Q: A patch where leucines and a valine sit among lysines and acidic residues poses a chemical problem: how can a binder cover the greasy side chains without stranding charged groups away from water? Here the patch spans helices and a strand of a bacterial stress responsive alpha-beta barrel domain protein.

The target sequence is: MKKFVLLALSLSLAFMSSNSLADHHKKSSAKQSVYRHVVCFKFKDEATENQITAIEKAFAALPSKIKSITGYEWGTNVSPENLAQGYTHCFIVSFKNKKGLEAYLPHKDHKAFVEQLLPVLDKAFVIDFVAK

The starting binder, a nanobody numbered sequentially along its chain, is: EVQLVESGGGLVQPGRSLTLSCAASGFKVLAYVMGWYRQAPGKQRELVAAIRFQGTDYADSVKGRFTISRDNAKNSIYLQMNSLRPEDTALYYCAAKYLFTKDFKYWGQGTQVTVSS

Predicted structure:
Amino acid sequence: MKKFVLLALSLSLAFMSSNSLADHHKKSSAKQSVYRHVVCFKFKDEATENQITAIEKAFAALPSKIKSITGYEWGTNVSPENLAQGYTHCFIVSFKNKKGLEAYLPHKDHKAFVEQLLPVLDKAFVIDFVAK
Amino acid sequence: EVQLVESGGGLVQPGRSLTLSCAASGFKVLAYVMGWYRQAPGKQRELVAAIRFQGTDYADSVKGRFTISRDNAKNSIYLQMNSLRPEDTALYYCAAKYLFTKDFKYWGQGTQVTVSS
């Protein structure tokens, strides 16, 4: 008896949250493969935690300012394999297509972010791909 | 409001050295590809040296003699020109493009370098 009540409640909650517009449109509108812009950072040895946190926050603010961004996620390396070559941060910025990237790169808010980033950055590693 | 101002040109004898400077305003040179171009009379403008966030490039004709550098605090770039030759005589331009664009969009007025005995 308790198991059936829990199932009914979970279905209605999942239905409300899973009907978000973004997830629905991604499934039904994929005529072209998503363009993924993958960016990894290694910060300078002298960069402080506060400086690094400021970069994390500034990058996370770009999706609300740059309309061509369709997805954004990031994290810090937790791989146990020691193959990251000193890169600590990975950011995945998604676009509908390459034209979305071409609008992003020269955008004024992206330019301001780059100007904030470069003084504390040692190196970047970038791979762009079209999802297969 | 972008401005590039070259200085340091002049008349020098062959084998001597000269340093060109370019002060930039309206943008941060660190976030741009900065370059030195030159144009001799009757010739096309050619890239001499470029500097980006990481890395430099040189024309073959100047490798080992010229060095491009950047001072972020002064928002400036420099061209150290050693072992100057008469063929280096040209109007030298500072140029800039944003890191992620194809073409150099901003240009200075140029500074004349004349190498002659």

A: All structures and binding effects here are computed, and none has been checked by experiment. At the start, the binder's CDR1 loop rests K28 against target E115 and L30 against target L118 and P119. In CDR2, F53 meets target L118 and L121, and Q54 meets target K123. In CDR3, Y98 lies against target K111, and F100 against target L105 and H110.

Q: Call the best design so far the template, with every swap made on it. What does Y98W do in CDR3?

A: The modelled interface improves, and this variant becomes the template. Tyrosine reaches only target K111, whereas tryptophan also covers V114 and hydrogen-bonds to the backbone of L105. Its broader ring and NH donor plausibly suit a spot that is both nonpolar and polar. The pose shifts, bringing binder A31 against target E115.

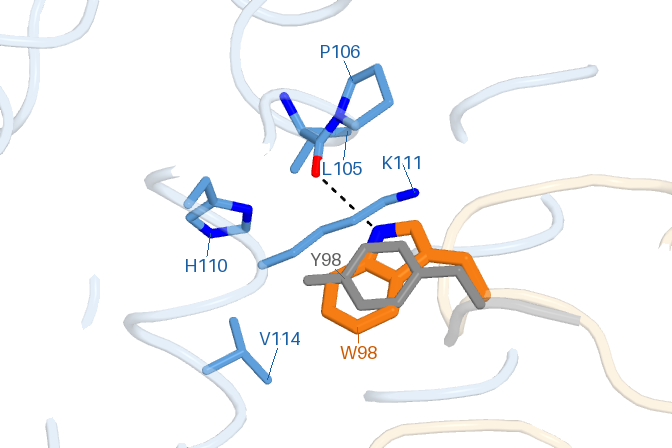
Y98W near target L105, K111 and V114, with the old binder laid onto the new pose, the old side chain gray, the new one orange and target residues blue. Throughout, dashed lines are the polar contacts of just the one model drawn; the text follows the consensus of the predictions, so the two can differ.

Q: What about D57N, which removes a negative charge from CDR2?

A: It ranks about the same, so the template keeps D57. The pose moves, but neither the acid nor the amide holds a lasting contact with the target, which may be why the charge matters little.

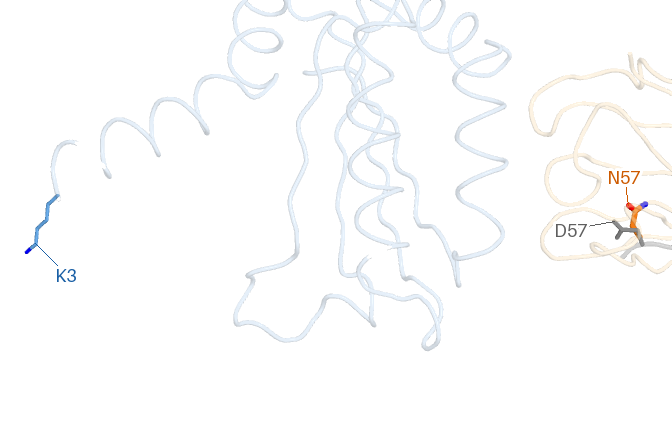
D57N with target K3.

Q: And F53L, trading a CDR2 ring for a branched side chain?

A: The calculation strongly disfavors it. F53 lies against target L118 and L121, while the leucine variant cannot be placed reliably on the target. Both side chains are hydrophobic, so the inference is that this spot needs a ring's reach or flat face. F53 stays.

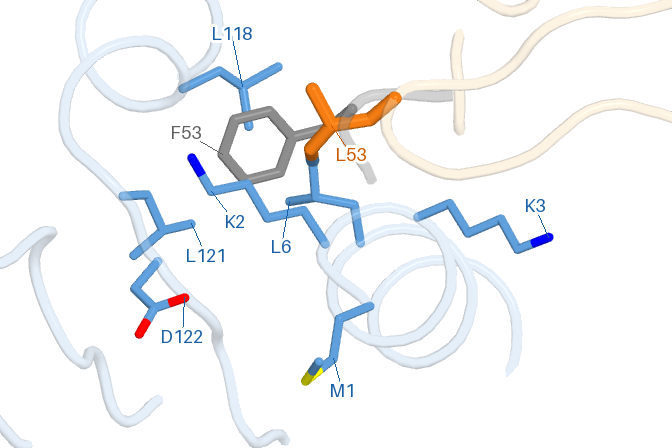
F53L with target residues including L118, L121 and D122.

Q: How does F27I in CDR1 fare together with F100N in CDR3?

A: The pair is superior by the score, and both swaps enter the template. Binder F27 only grazes target E115, and I27 has no regular partner. The smaller, polar N100 keeps target L105 but gives up H110.

As the binder resettles, its A31 leaves target E115, F53 gains target D122, and Q54 lies along target K123 and hydrogen-bonds to the backbone of A124. Those CDR2 gains may explain the result, though this variant cannot say which swap is responsible.

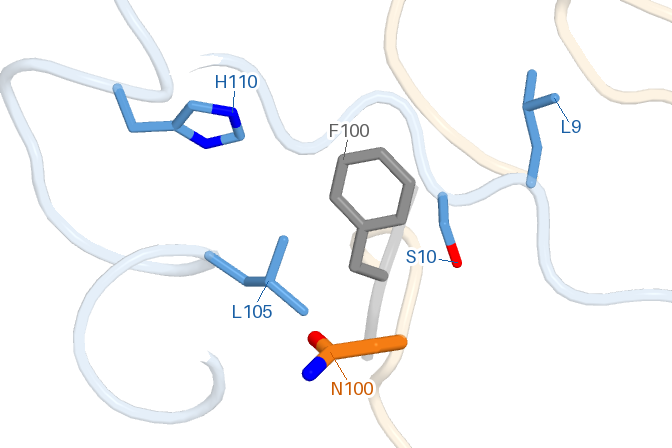
F100N with target L9, S10, L105 and H110.

Q: What if N100F restores the ring while I27 stays?

A: That ranks worse, so N100 remains. Phenylalanine recovers target H110, and binder A31 returns to target E115, but the CDR2 contacts just gained with target D122, K123 and A124 disappear. This isolates a benefit of asparagine in this template, apparently through the way the whole binder sits.

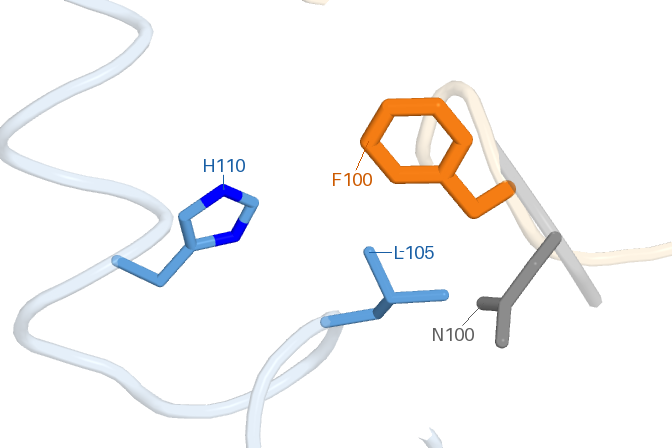
N100F with target L105 and H110.

Q: Does D57F, putting an aromatic ring in CDR2, change anything?

A: The ranking is essentially level, and the template stands. In the current pose, binder D57 touches target F4. With phenylalanine the pose shifts and the ring finds no consistent partner, so the added hydrophobic surface seems to go unused.

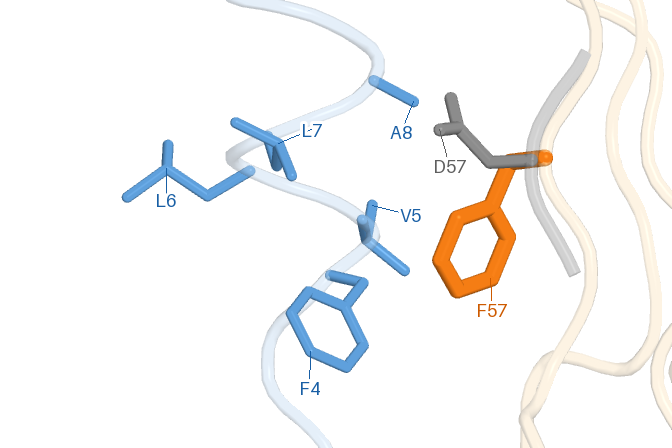
D57F with target F4 through A8.

Q: What comes of two methionines in CDR2, Q54M and A59M?

A: The modelled interface deteriorates, and neither is kept. M54 still lies along target K123, but it lacks glutamine's amide, and the hydrogen bond to the target's A124 backbone is gone. Binder position 59 has no stable contact either way. The lost bond is the likelier cause, although the swaps are not separated.

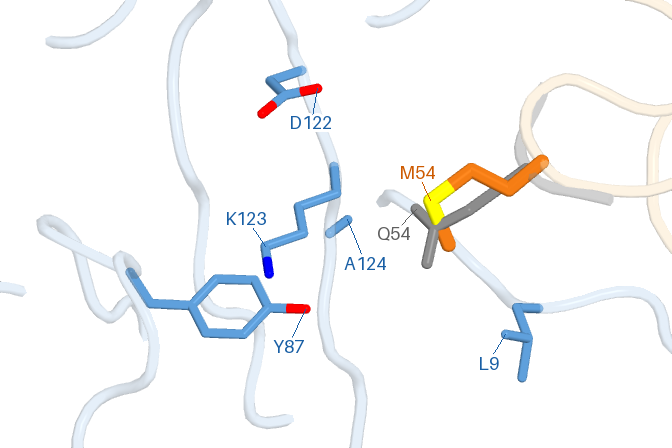
Q54M with target residues including D122, K123 and A124.

Q: And Y58L, in the same loop?

A: The calculation has no real preference, so Y58 stays. The pose shifts, but neither tyrosine nor leucine settles against the target, which suggests that this position contributes little to the interface.

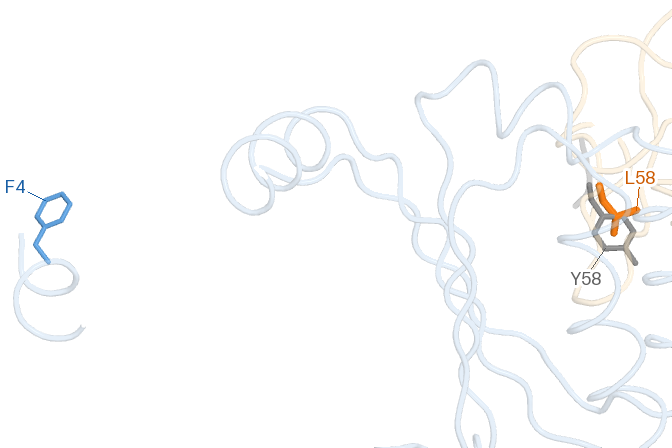
Y58L with target F4.

Q: How does N100I, a branched hydrophobic residue in CDR3, compare?

A: By the model, it is less likely to bind. Isoleucine keeps asparagine's contact with target L105 and adds P106, so the contacts alone do not explain the decline. The template retains N100.

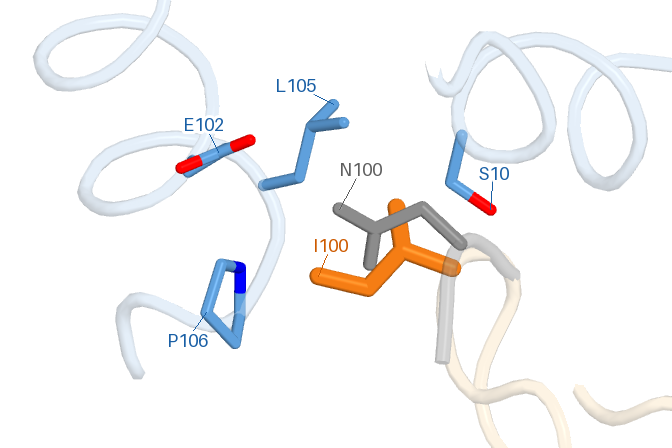
N100I with target S10, E102, L105 and P106.

Q: What happens when W98Y puts the original tyrosine back?

A: The variant ranks far worse, and W98 stays. Tryptophan covers target K111 and V114 and bonds to the backbone of L105, while with tyrosine no dependable binding arrangement emerges. This agrees with the earlier comparison and suggests that the larger ring anchors CDR3.

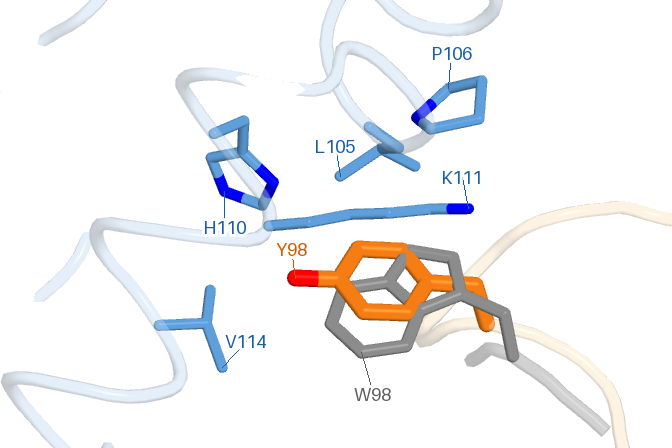
W98Y with target residues including L105, K111 and V114.

Q: What about R52Y in CDR2 combined with N100T in CDR3?

A: This pair is far inferior by the score and is dropped. In the template, R52 just brushes target L6 and N100 touches target L105. The variant's placement is too uncertain to read new contacts from. The cause could be the exchange of a positive charge for a ring, threonine's branching, or both.

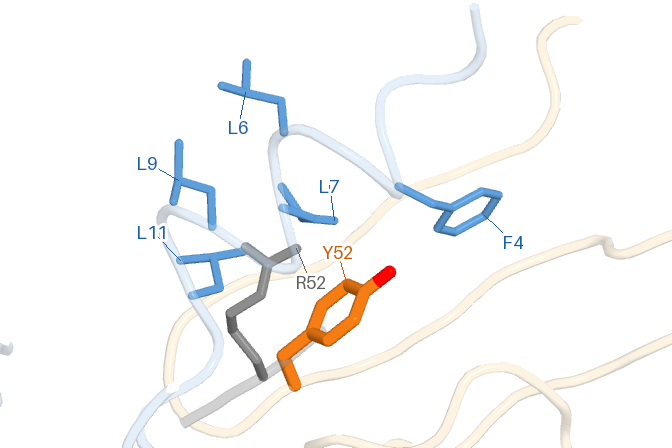
R52Y with target F4, L6, L7, L9 and L11.

Q: How does F53W, enlarging the CDR2 ring, turn out?

A: It is favored by the calculation and becomes the template. F53 touches target L9, L118, L121 and D122. Tryptophan gives up L9 but keeps the others and extends to target K123 and A124, so its wider face plausibly bridges the helix and strand more fully.

The pose adjusts around it. Binder A31 regains target E115, while binder Q54 leaves target K123 and moves its hydrogen bond from the backbone of A124 to that of D122.

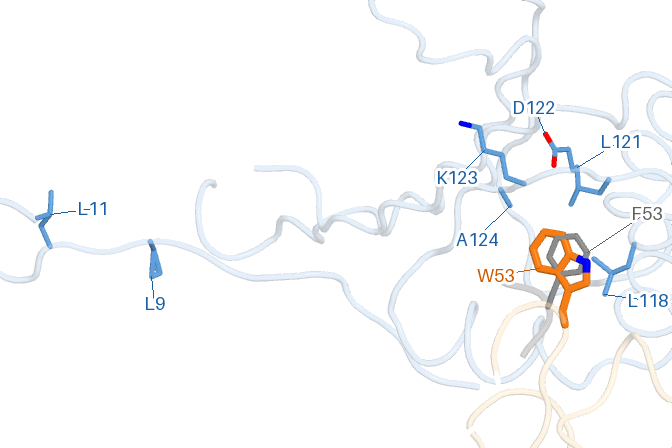
F53W with target residues including L118, L121, D122, K123 and A124.

Q: With W53 in place, what does N100F do?

A: This time the two rank about equally, and N100 is retained. Asparagine has no persistent target contact in this template. Phenylalanine reaches target L105 and H110, but the pose shifts and binder L99 loses target L105, so gain and loss may cancel. The earlier preference for asparagine evidently depends on the rest of the binder.

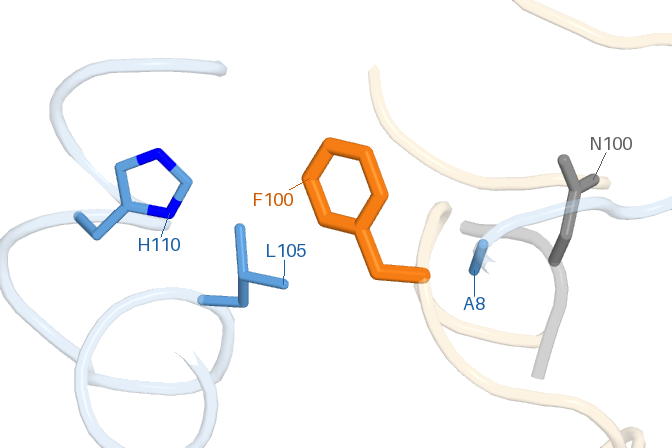
N100F with target A8, L105 and H110, the old binder laid onto the new pose.

Q: What does the model make of W53I in CDR2?

A: It rates the variant much less likely to bind, so W53 stays. Tryptophan spans target L118 and L121 through A124, whereas isoleucine leaves the binder without a well-defined position. A short side chain that branches near the backbone probably cannot cover that stretch.

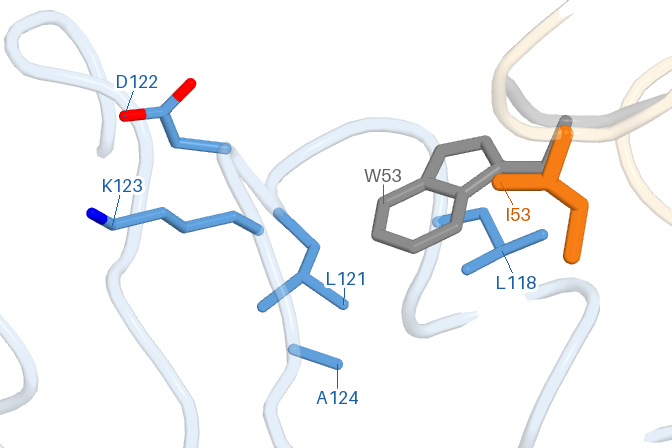
W53I with target L118 and L121 through A124, the variant laid onto the earlier design's pose.

Q: And W53L, with the branch one carbon farther out?

A: It ranks far worse than the template and is set aside. Again no trustworthy pose replaces tryptophan's broad contact. Leucine has now lost to both phenylalanine and tryptophan, which supports a need for aromatic size and shape beyond simple greasiness.

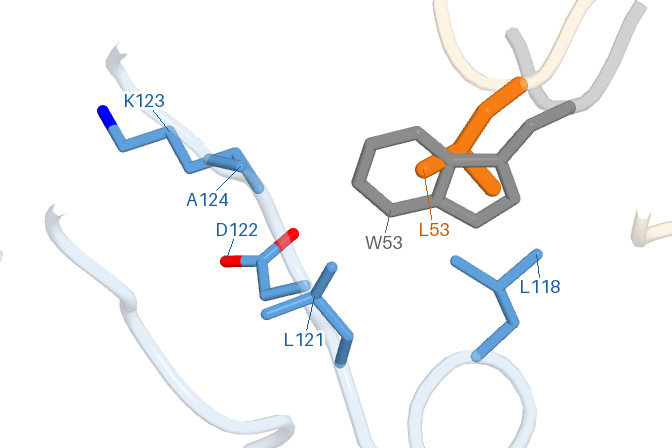
W53L with target L118 and L121 through A124.

Q: What follows from changing the charges in CDR1 with K28E and A31K?

A: The modelled interface deteriorates sharply, and neither swap is kept. Binder K28 and A31 both rest on target E115, and K28 also hydrogen-bonds to it through its own backbone. The variant has no convincing placement. E28 might repel the target's glutamate, or K31 might be too bulky for alanine's space, but the two effects cannot be told apart.

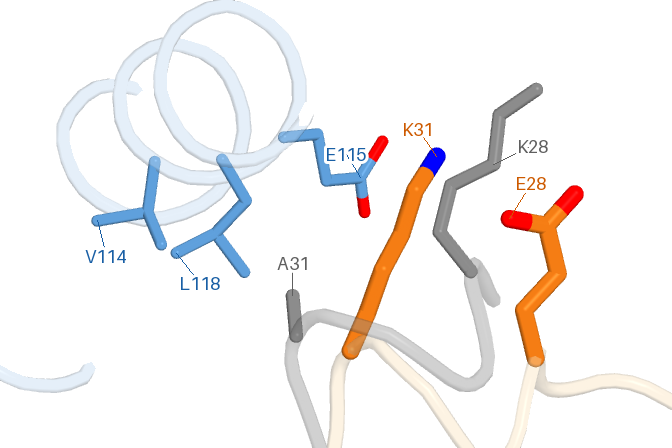
K28E and A31K with target V114, E115 and L118.

Q: How about K28T in CDR1 together with W53F in CDR2?

A: The combination is inferior by the score, so the template is unchanged. T28 hydrogen-bonds to target E115 but lacks lysine's packing against it. F53 holds target L118, L121 and D122 while losing K123 and A124, and binder Q54 returns to those two from target D122. The earlier comparison of these rings suggests that W53F contributes, leaving the effect of K28T uncertain.

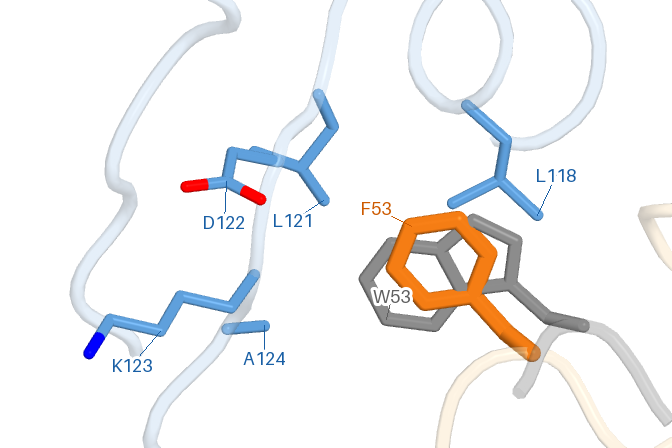
W53F with target L118 and L121 through A124.

Q: And Q54Y, replacing the CDR2 amide with a phenol ring?

A: It is heavily disfavored by the calculation, and Q54 stays. Glutamine's hydrogen bond to the target's D122 backbone vanishes, and tyrosine finds no lasting contact instead. The altered pose also separates binder W98 from target P106 and binder L99 from target L105. A slim, flexible amide seems to fit beside this strand in a way that a rigid ring does not.

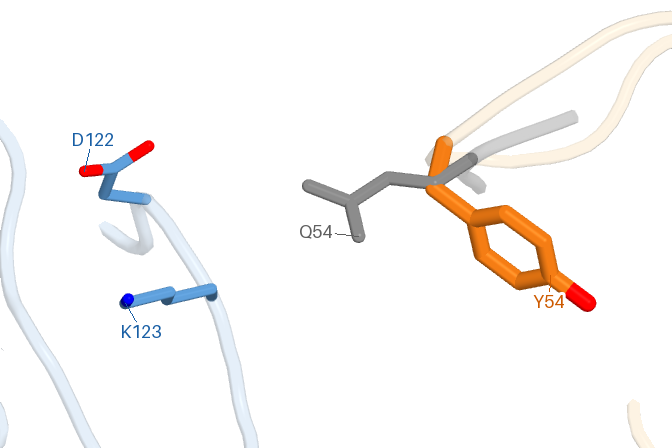
Q54Y with target D122 and K123.

Q: Which design ranks highest overall?

A: The template carrying F27I, F53W, Y98W and F100N. It ranks far better than the start, although its predicted interface is only moderately confident.

Its sequence is: EVQLVESGGGLVQPGRSLTLSCAASGIKVLAYVMGWYRQAPGKQRELVAAIRWQGTDYADSVKGRFTISRDNAKNSIYLQMNSLRPEDTALYYCAAKWLNTKDFKYWGQGTQVTVSS

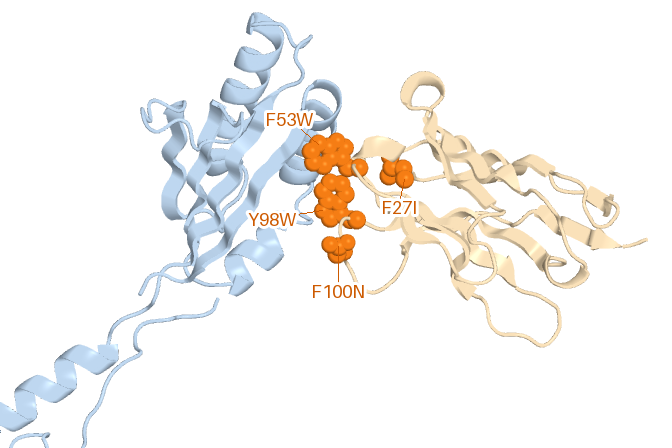
The whole final complex, with the target pale blue, the binder pale orange and the side chains from F27I, F53W, Y98W and F100N as orange spheres.

Q: So what does this target want from a binder?

A: The predictions favor two broad aromatic anchors. Binder W53 covers target L118 and L121 through A124. Binder W98 covers target P106, K111 and V114 and hydrogen-bonds to the backbone of L105. They also favor glutamine at binder position 54, apparently because it can hydrogen-bond to the strand's backbone.

Around these, binder K28 and the small A31 meet target E115. Binder L30 lies on target L118 and P119, and binder L99 on target L105, though no variant tests either of those binder leucines. Binder positions 57 and 58 tolerate the swaps tried, and I27 has no demonstrated benefit of its own. At position 100, asparagine outranks phenylalanine and isoleucine alongside F53, but ties with phenylalanine alongside W53.

The predictions argue against leucine or isoleucine at 53 and tyrosine at 54 or 98. They also disfavor K28E with A31K, R52Y with N100T, Q54M with A59M, and K28T with W53F, each judged as a pair.